# Side-chain substitutions in a nanobody designed against POP5

The target was ribonuclease P/MRP protein subunit POP5 from Oomycota.

Target sequence: MVRLKTRYLVVEATGSRKLAVKKEDILALIRESITKSYGDFGSGLSQYAFQVLYYNMKTRLAVIRCAREMCKMVETSLVFVTYVHNQDVSLRVARVCGKSSSVAYTQALL

Starting nanobody (both chains numbered sequentially): EVQLQESGGGLVQAGGSLRLSCAASGRTDDLYGMGWFRQAPGKEREFVAEILLFVGYPYYADSVKGRFTISRDNAKNTVYLQMNSLKPEDTAVYYCAAASYGKNRYGYWGQGTQVTVSS

Predicted complex (target, then binder):
Amino acid sequence: MVRLKTRYLVVEATGSRKLAVKKEDILALIRESITKSYGDFGSGLSQYAFQVLYYNMKTRLAVIRCAREMCKMVETSLVFVTYVHNQDVSLRVARVCGKSSSVAYTQALL
Amino acid sequence: EVQLQESGGGLVQAGGSLRLSCAASGRTDDLYGMGWFRQAPGKEREFVAEILLFVGYPYYADSVKGRFTISRDNAKNTVYLQMNSLKPEDTAVYYCAAASYGKNRYGYWGQGTQVTVSS
């Protein structure tokens, strides 16, 4: 059995001080960007290429889990997100982790 | 290069419903979001609702959640705002707006359609 390798992307959301973004919004924005960039096939892939595990509204840090081979597509798609909810927003990968224990520590730093 | 045409405004009694439409024409290939704003006399324009065009993910202002529904028909390049349980406070000019990829804000605007809710 081939062992599936997983990556955890720590993603920072930046924008106005009143930015009100939820985990579900981040998921939708990434799916929207993937669908735009990769067309009809991207629409199908965007539903299972990644999972948004956590989002902390105070630190504006999200944790995204994806398969190693999907990581670049997700990371590239973040670059094209520029606003949501009538507000400017930027999403960028601050850190890439191979272990969920590193993600748990980042989450605890809330 | 993108033109937006609103329709569906009018006069309605409180508690009633209206459905607004916004048709986009021109270079629509690069649009990723469309939405609605409103402006009452003497007030600043305020956000009402928006929808991401490829995945259909909606977002609403708190003042309209549960009463208004935004939807889209990509084959017609049209978005809709279904407004239910209308209140006199919803009286305003409603503007359609669109955002293209690579821009920070809504760059395209319609001329507006009047919605008047009588008590």

All structures and effects reported here were predicted by computation, and none was measured.

## 1. Y59W/R105Y

With Y59W/R105Y, the modelled interaction was essentially unchanged, and the starting design was kept. In CDR2, Y59 had touched only target H85, whereas the larger tryptophan also reached D25, L29 and V84 and hydrogen-bonded to D25 and H85. In CDR3, R105Y traded a salt bridge with target D88 for packing on Y83. Binder E50 also lost its hydrogen bond to the H85 backbone, so gains and losses may have cancelled.

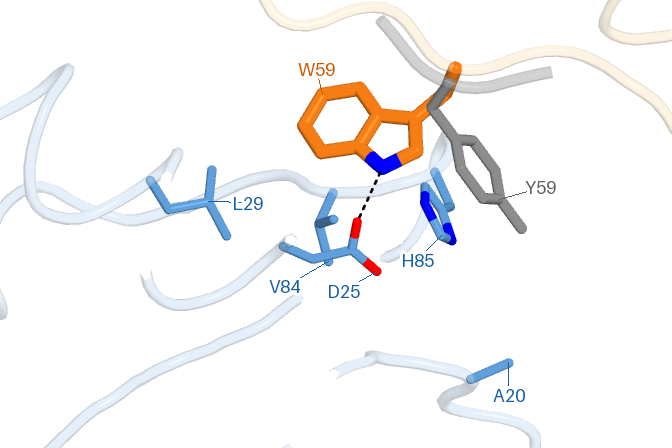
Y59W near target D25, L29, V84 and H85, with the old side chain gray, the new one orange and target residues blue. These views use one predicted model apiece and draw its polar contacts as dashes; the text follows the consensus of the predictions, so the two can differ.

## 2. Y101T/Y106R

Y101T/Y106R made the modelled interaction far weaker. These CDR3 tyrosines had rested on the target, Y101 against K36 and F80, and Y106 against Y83. The variant had no reliable pose, but losing both rings plausibly removed too much packing surface.

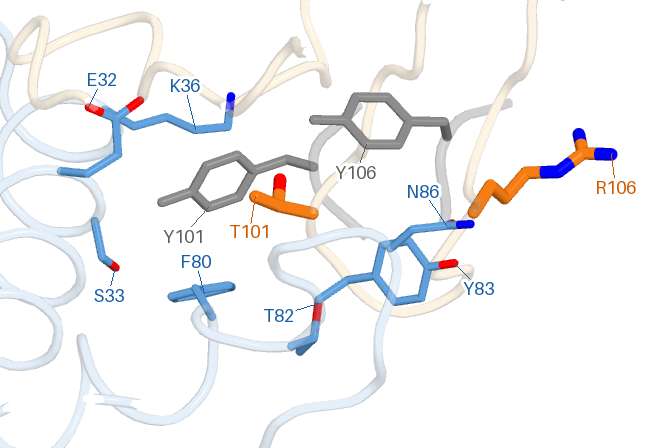
Y101T/Y106R with target K36, F80 and Y83.

## 3. Y32R/L52M/N104R

Y32R/L52M/N104R left the modelled interaction about the same. In CDR1, arginine kept the tyrosine's packing on target Y83 but lost its hydrogen bond to that residue's backbone. M52 covered target A28, L29 and E32 as leucine had, and R104 in CDR3 formed a new salt bridge with target D88. One polar contact may simply have replaced another.

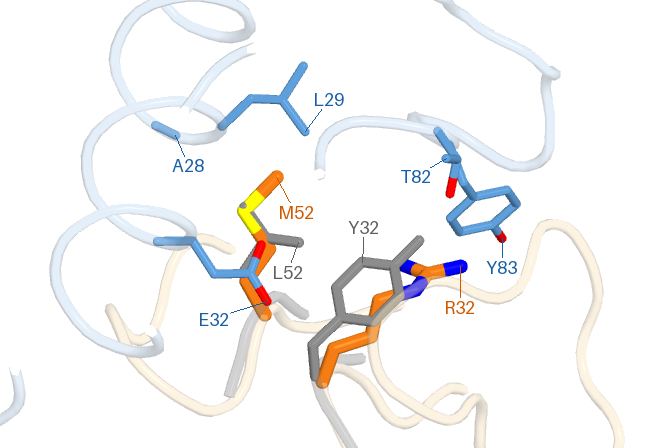
L52M and Y32R with target A28, L29, E32 and Y83.

## 4. F54L/A99Q/Y101W

The modelled interaction grew stronger with F54L/A99Q/Y101W, which became the best design so far. L54 in CDR2 preserved the packing on target E32, T35 and K36 and the backbone hydrogen bond to E32. Q99, like alanine, lay against target Y83. W101 left target F80 and settled on E32, S33 and K36. Its broad ring may have suited that helix face, although no substitution was tested alone.

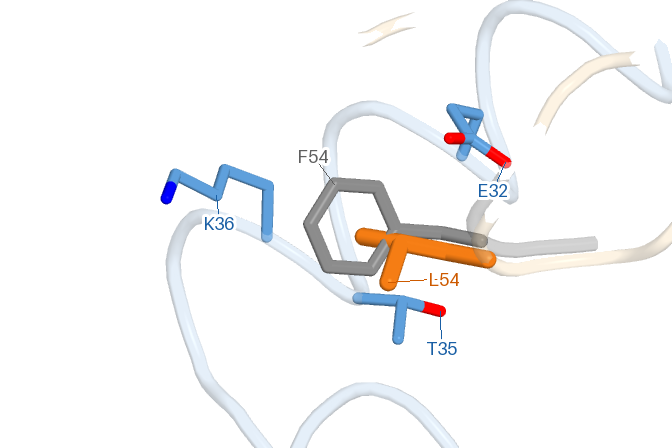
F54L with target E32, T35 and K36.

## 5. D30S/V55I/Y106F

D30S/V55I/Y106F weakened the modelled interaction and was set aside. Serine could not maintain the salt bridge from D30 in CDR1 to target K36. I55 added target A28 to valine's contacts with R31 and E32, while F106 still packed on Y83. The missing charge pair was the most visible loss and a possible cause.

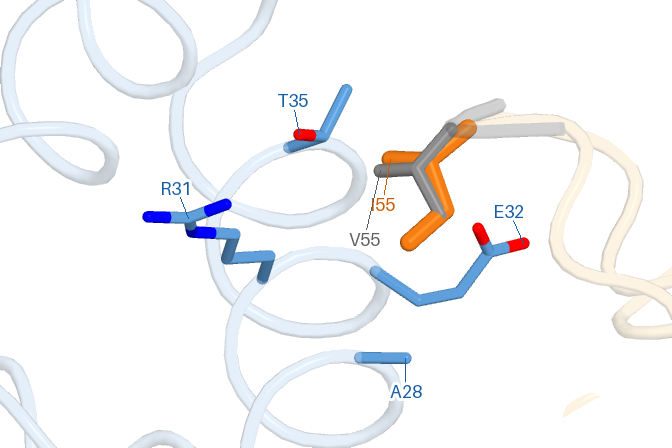
V55I with target A28, R31 and E32.

## 6. L52Q/L54R

A weaker modelled interaction followed L52Q/L54R. The polar Q52 no longer reached target L29, and R54 gained a salt bridge with target E32 but brought its positive charge close to K36. Binder F37 and L53 lost contacts with target N86 and E32, respectively, while N104 gained one with D88. Repulsion and poorer nonpolar packing may have outweighed the gains.

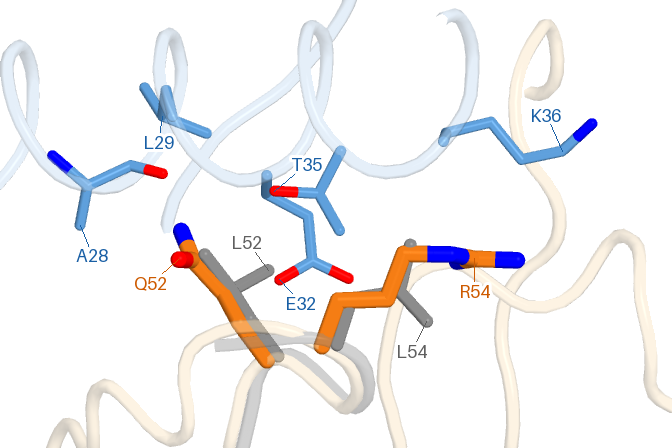
L54R and L52Q with target L29, E32 and K36.

## 7. L52F/Y57I/N104P

L52F/Y57I/N104P greatly weakened the modelled interaction, and no dependable pose emerged. Y57 in CDR2 had packed on target E24, D25 and A28 and hydrogen-bonded to both the side chain and backbone of D25, bonds that isoleucine's side chain cannot make. Crowding by F52 or backbone restriction by P104 could also have contributed.

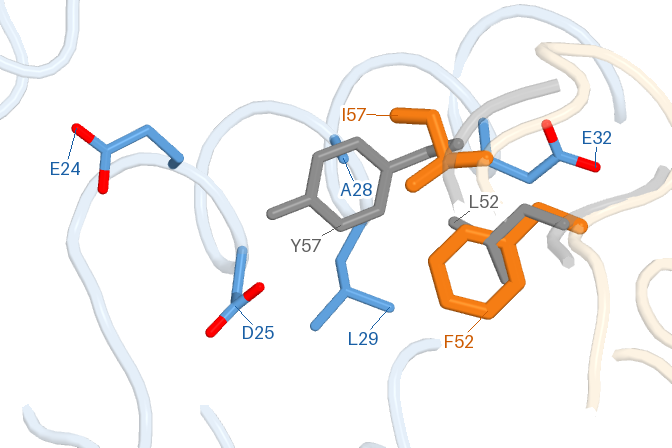
L52F and Y57I with target E24, D25, A28, L29 and E32.

## 8. L53D/Y57R/Y59W

With L53D/Y57R/Y59W, the modelled interaction was much weaker, and the binder could not be placed with confidence. L53 had hydrogen-bonded through its backbone to target E32, so aspartate may have put like charges together. The Y57 ring was also gone from beside target D25. W59, tolerated in variant 1, was a less obvious suspect.

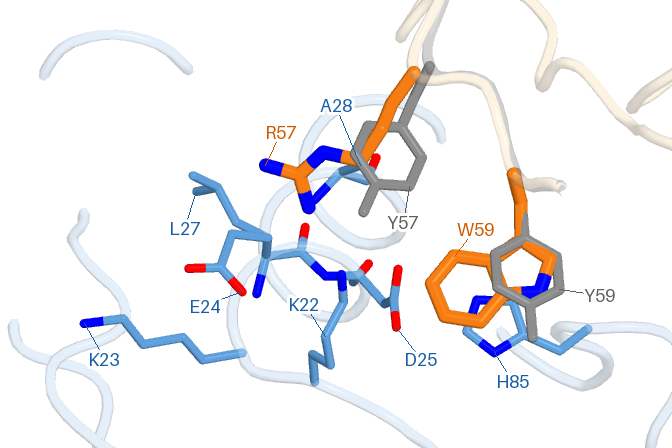
Y57R and Y59W near target E24, D25, A28 and H85, with the variant laid onto the earlier design's pose.

## 9. Y57K/Y106Q

Y57K/Y106Q also left the modelled interaction far weaker, with no trustworthy pose. Lysine might seem a natural partner for the acidic target residues E24 and D25, but its flexible chain lacks tyrosine's flat packing surface. Y106Q simultaneously removed a ring from target Y83, so either loss could have been responsible.

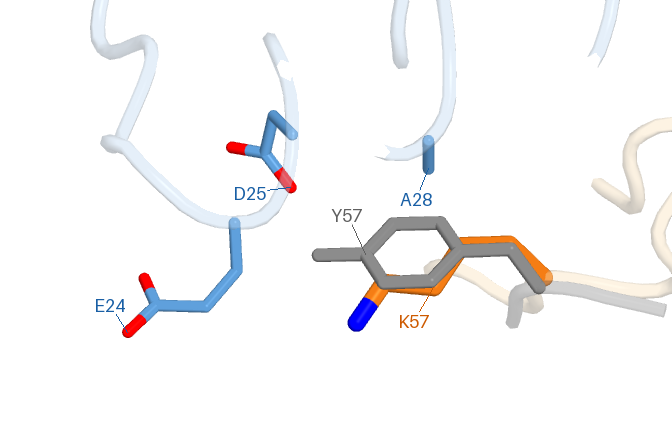
Y57K with target E24, D25 and A28.

## 10. Y32R/K103S

Y32R/K103S strengthened the modelled interaction and was carried forward. In the design from variant 4, binder Y32 had only packed on target E32. Arginine kept that contact and added a salt bridge to it and a hydrogen bond to the target Y83 backbone, links that it had not made in variant 3 and that plausibly explained the gain. Position 103 in CDR3 remained marginal. Binder N104 gained packing on target Y83, while L52 lost A28 and L29, and F37 lost N86.

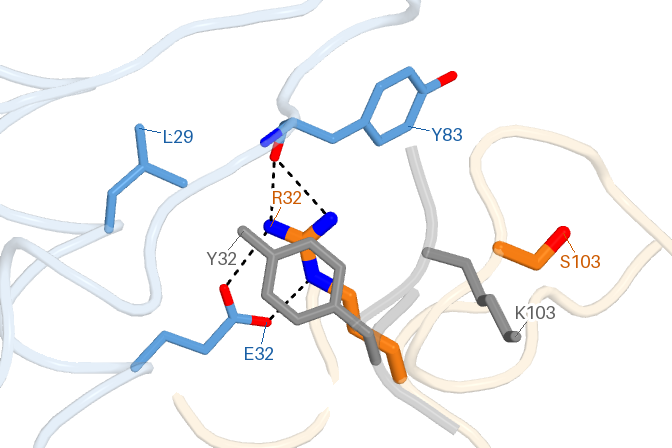
Y32R/K103S with target L29, E32 and Y83.

## 11. R32N/S103V

The modelled interaction became far weaker with R32N/S103V. Short, neutral N32 only grazed target E32 and Y83, forming neither the salt bridge nor the hydrogen bond, and V103 was as peripheral as serine. Binder D29 and D30 regained polar contacts with target K36, and L52 regained A28, but these apparently could not make up for the arginine.

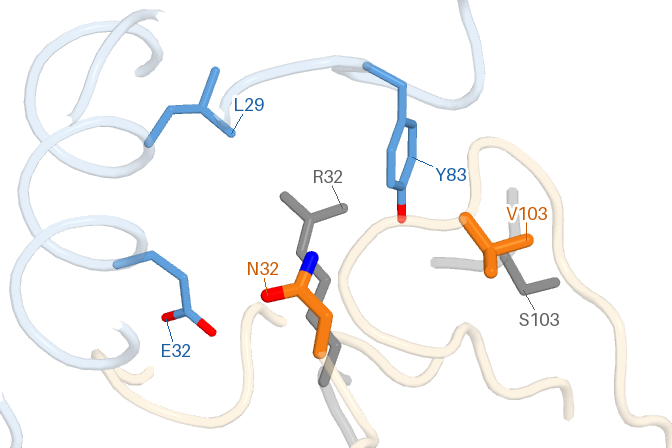
R32N/S103V with target L29, E32 and Y83.

## 12. R32K/S103T

R32K/S103T gave a weaker modelled interaction than the best design so far. Lysine preserved the salt bridge with target E32 but missed the Y83 backbone. T103 made no lasting contact, and binder L52 gained packing on target E32. Charge alone therefore seemed insufficient at binder position 32, where arginine's branched guanidinium group could serve two partners.

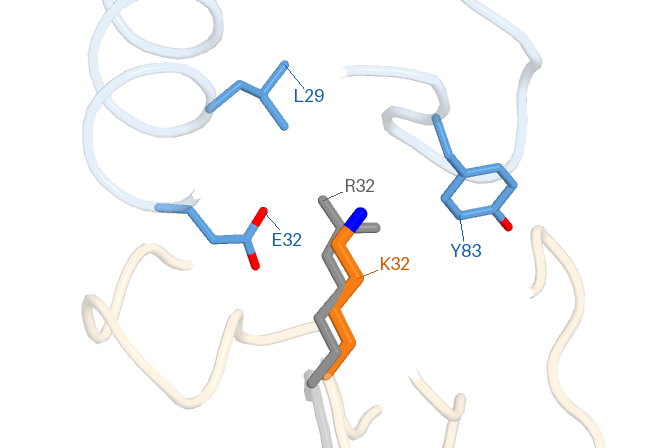
R32K with target L29, E32 and Y83.

## 13. Y59N/N104V

Y59N/N104V made little difference to the modelled interaction and was not retained. N59 stayed against target H85 and added a hydrogen bond to it. V104 gave up a backbone hydrogen bond with target Y83 but packed on both Y83 and N86. Both positions appeared fairly tolerant.

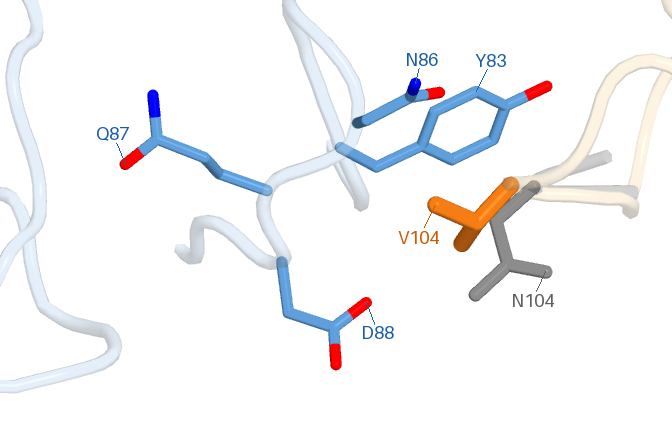
N104V with target Y83 and N86.

## 14. L54F/Y57L

L54F/Y57L sharply weakened the modelled interaction. L57 still touched target D25 and A28 but lost E24, H85 and both hydrogen bonds to D25. F54 lost contact with target E32, and binder E50 lost its hydrogen bond to H85. Since the starting design had accommodated F54, removal of the tyrosine was the likelier main cause.

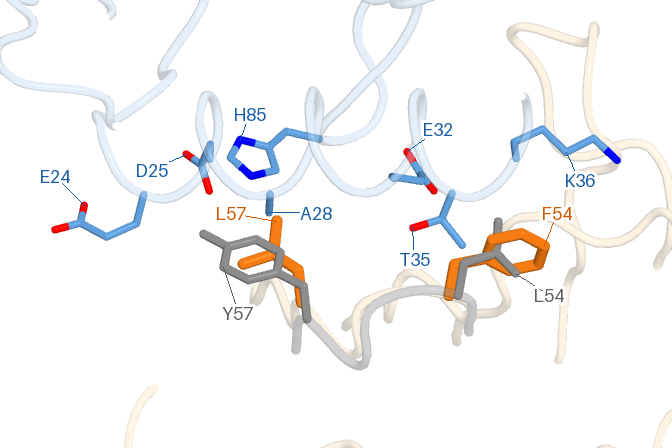
Y57L and L54F with target E24, D25, A28, E32 and H85.

## 15. L52M/N104R

L52M/N104R made the modelled interaction stronger, giving a new best design so far. L52 had been only brushing target E32, whereas the longer methionine packed on A28, L29 and E32. R104 exchanged a backbone hydrogen bond with target Y83 for a salt bridge with D88 and packed on both. Binder R32 gained a further hydrogen bond to Y83. Together with Y32R, this pair had brought no gain in variant 3, suggesting that its value depended on the surrounding residues.

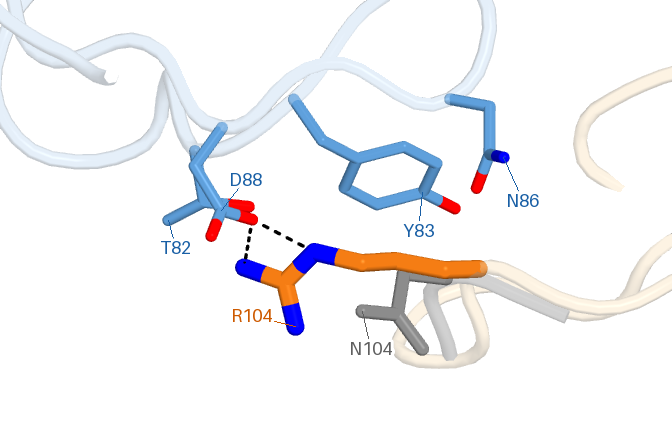
N104R with target Y83 and D88.

## 16. R32D/Y57D

With R32D/Y57D, the modelled interaction was far weaker and the pose uncertain. Binder R32 had paired with target E32, and Y57 had lain against E24 and D25. Aspartates at both sites removed those side chains and probably faced repulsion from the acidic target residues.

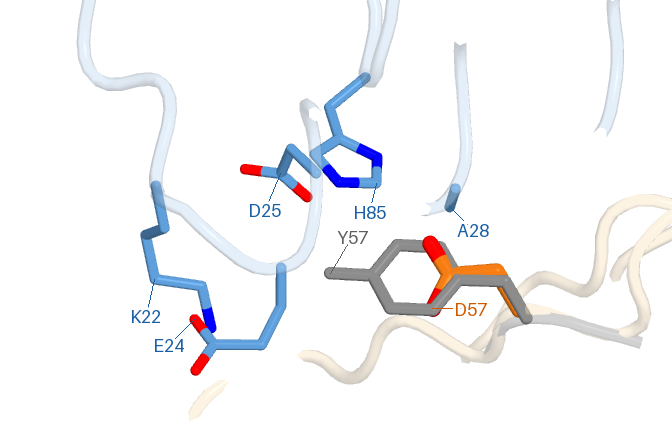
Y57D near target E24, D25 and A28, with the variant laid onto the earlier design's pose.

## 17. R32E/Y57R/Y59W

R32E/Y57R/Y59W likewise produced a much weaker modelled interaction without a reliable pose. Glutamate reversed the charge that had complemented target E32, and arginine replaced the tyrosine anchored at target D25. Either could have been enough, and any effect of W59 near target H85 was obscured.

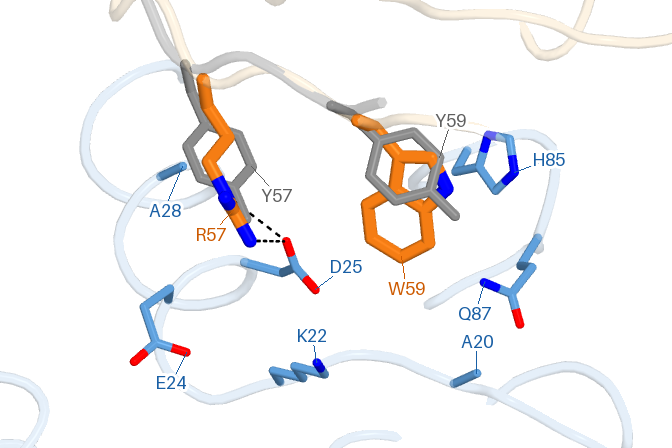
Y57R and Y59W with target E24, D25, A28 and H85.

## 18. E50W/L54R

The modelled interaction weakened greatly with E50W/L54R. In CDR2, W50 packed on target H85 in place of glutamate's hydrogen bond. R54 hydrogen-bonded to the target T35 backbone but lost packing on E32 and T35 and again sat near the like-charged K36. New contacts from binder F47, Y59 and Y106 to target V84 or H85 evidently did not compensate.

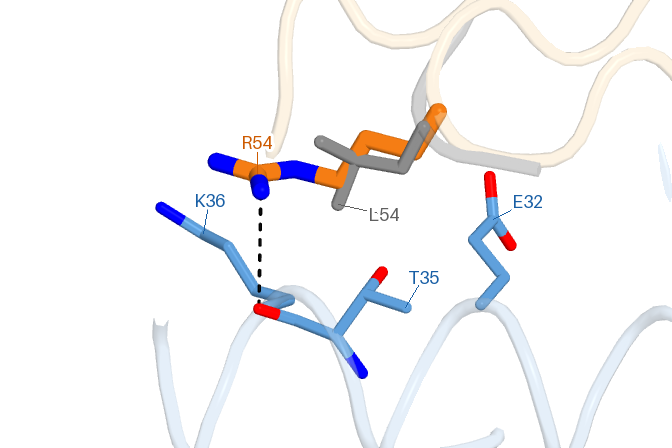
L54R with target E32, T35 and K36.

## 19. R32T/E50N/Y57R

R32T/E50N/Y57R left the modelled interaction far weaker, with no convincing pose. It replaced three hydrogen-bonding side chains at once, those of R32 at target E32 and Y83, E50 at H85, and Y57 at D25. Their separate contributions could not be resolved.

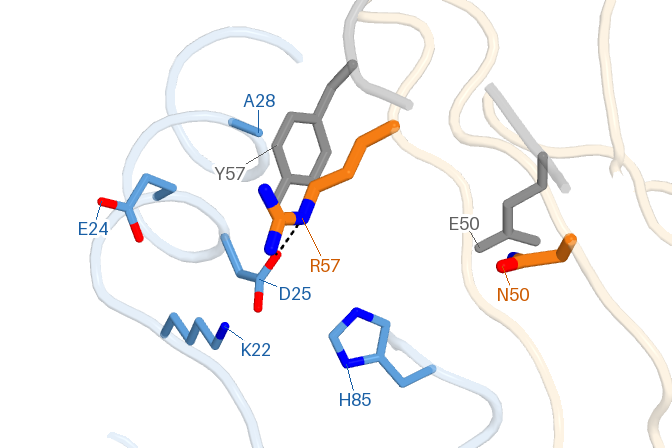
Y57R and E50N with target E24, D25, A28 and H85.

## What the target favored

The best design overall was variant 15, carrying Y32R/L52M/F54L/A99Q/Y101W/K103S/N104R. Its modelled interaction was far stronger than that of the starting design, and its interface was predicted with confidence.

Final sequence: EVQLQESGGGLVQAGGSLRLSCAASGRTDDLRGMGWFRQAPGKEREFVAEIMLLVGYPYYADSVKGRFTISRDNAKNTVYLQMNSLKPEDTAVYYCAAQSWGSRRYGYWGQGTQVTVSS

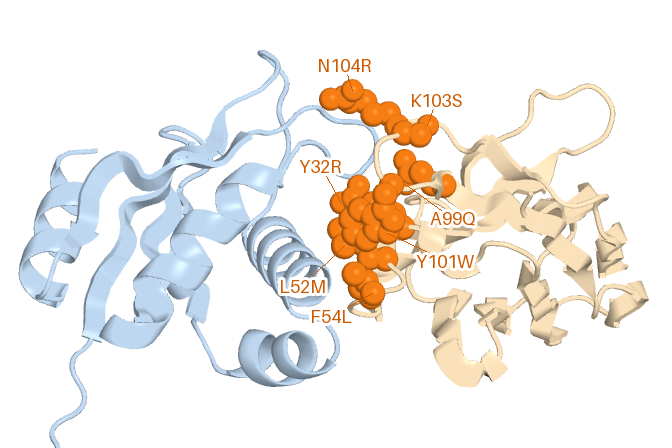
The final complex, with the target pale blue, the binder pale orange and side chains that differ from the start as orange spheres.

The predictions favored a binder that spanned the target's helical face from E24 to K36 and the loop from Y83 to D88. Arginine at binder position 32 linked the two through target E32 and Y83, and lysine appeared only a partial substitute. Tyrosine at 57 supplied a ring and hydrogen bonds at target D25. Every variant lacking it was predicted to be far weaker, although each also carried other substitutions.

Along the helix, the predictions favored largely nonpolar packing, with methionine at binder position 52, leucine at 54, valine at 55 and tryptophan at 101. At the loop, binder E50 hydrogen-bonded to target H85, Q99 and S103 met Y83, and R104 paired with D88, while position 59 tolerated varied side chains.

The predictions argued against short or acidic residues at binder position 32, nonaromatic residues at 57, arginine at 54 beside target K36 and, less certainly, loss of the rings at 101 and 106. Positive charge appeared useful where it reached an acidic partner without sacrificing packing or approaching another positive charge.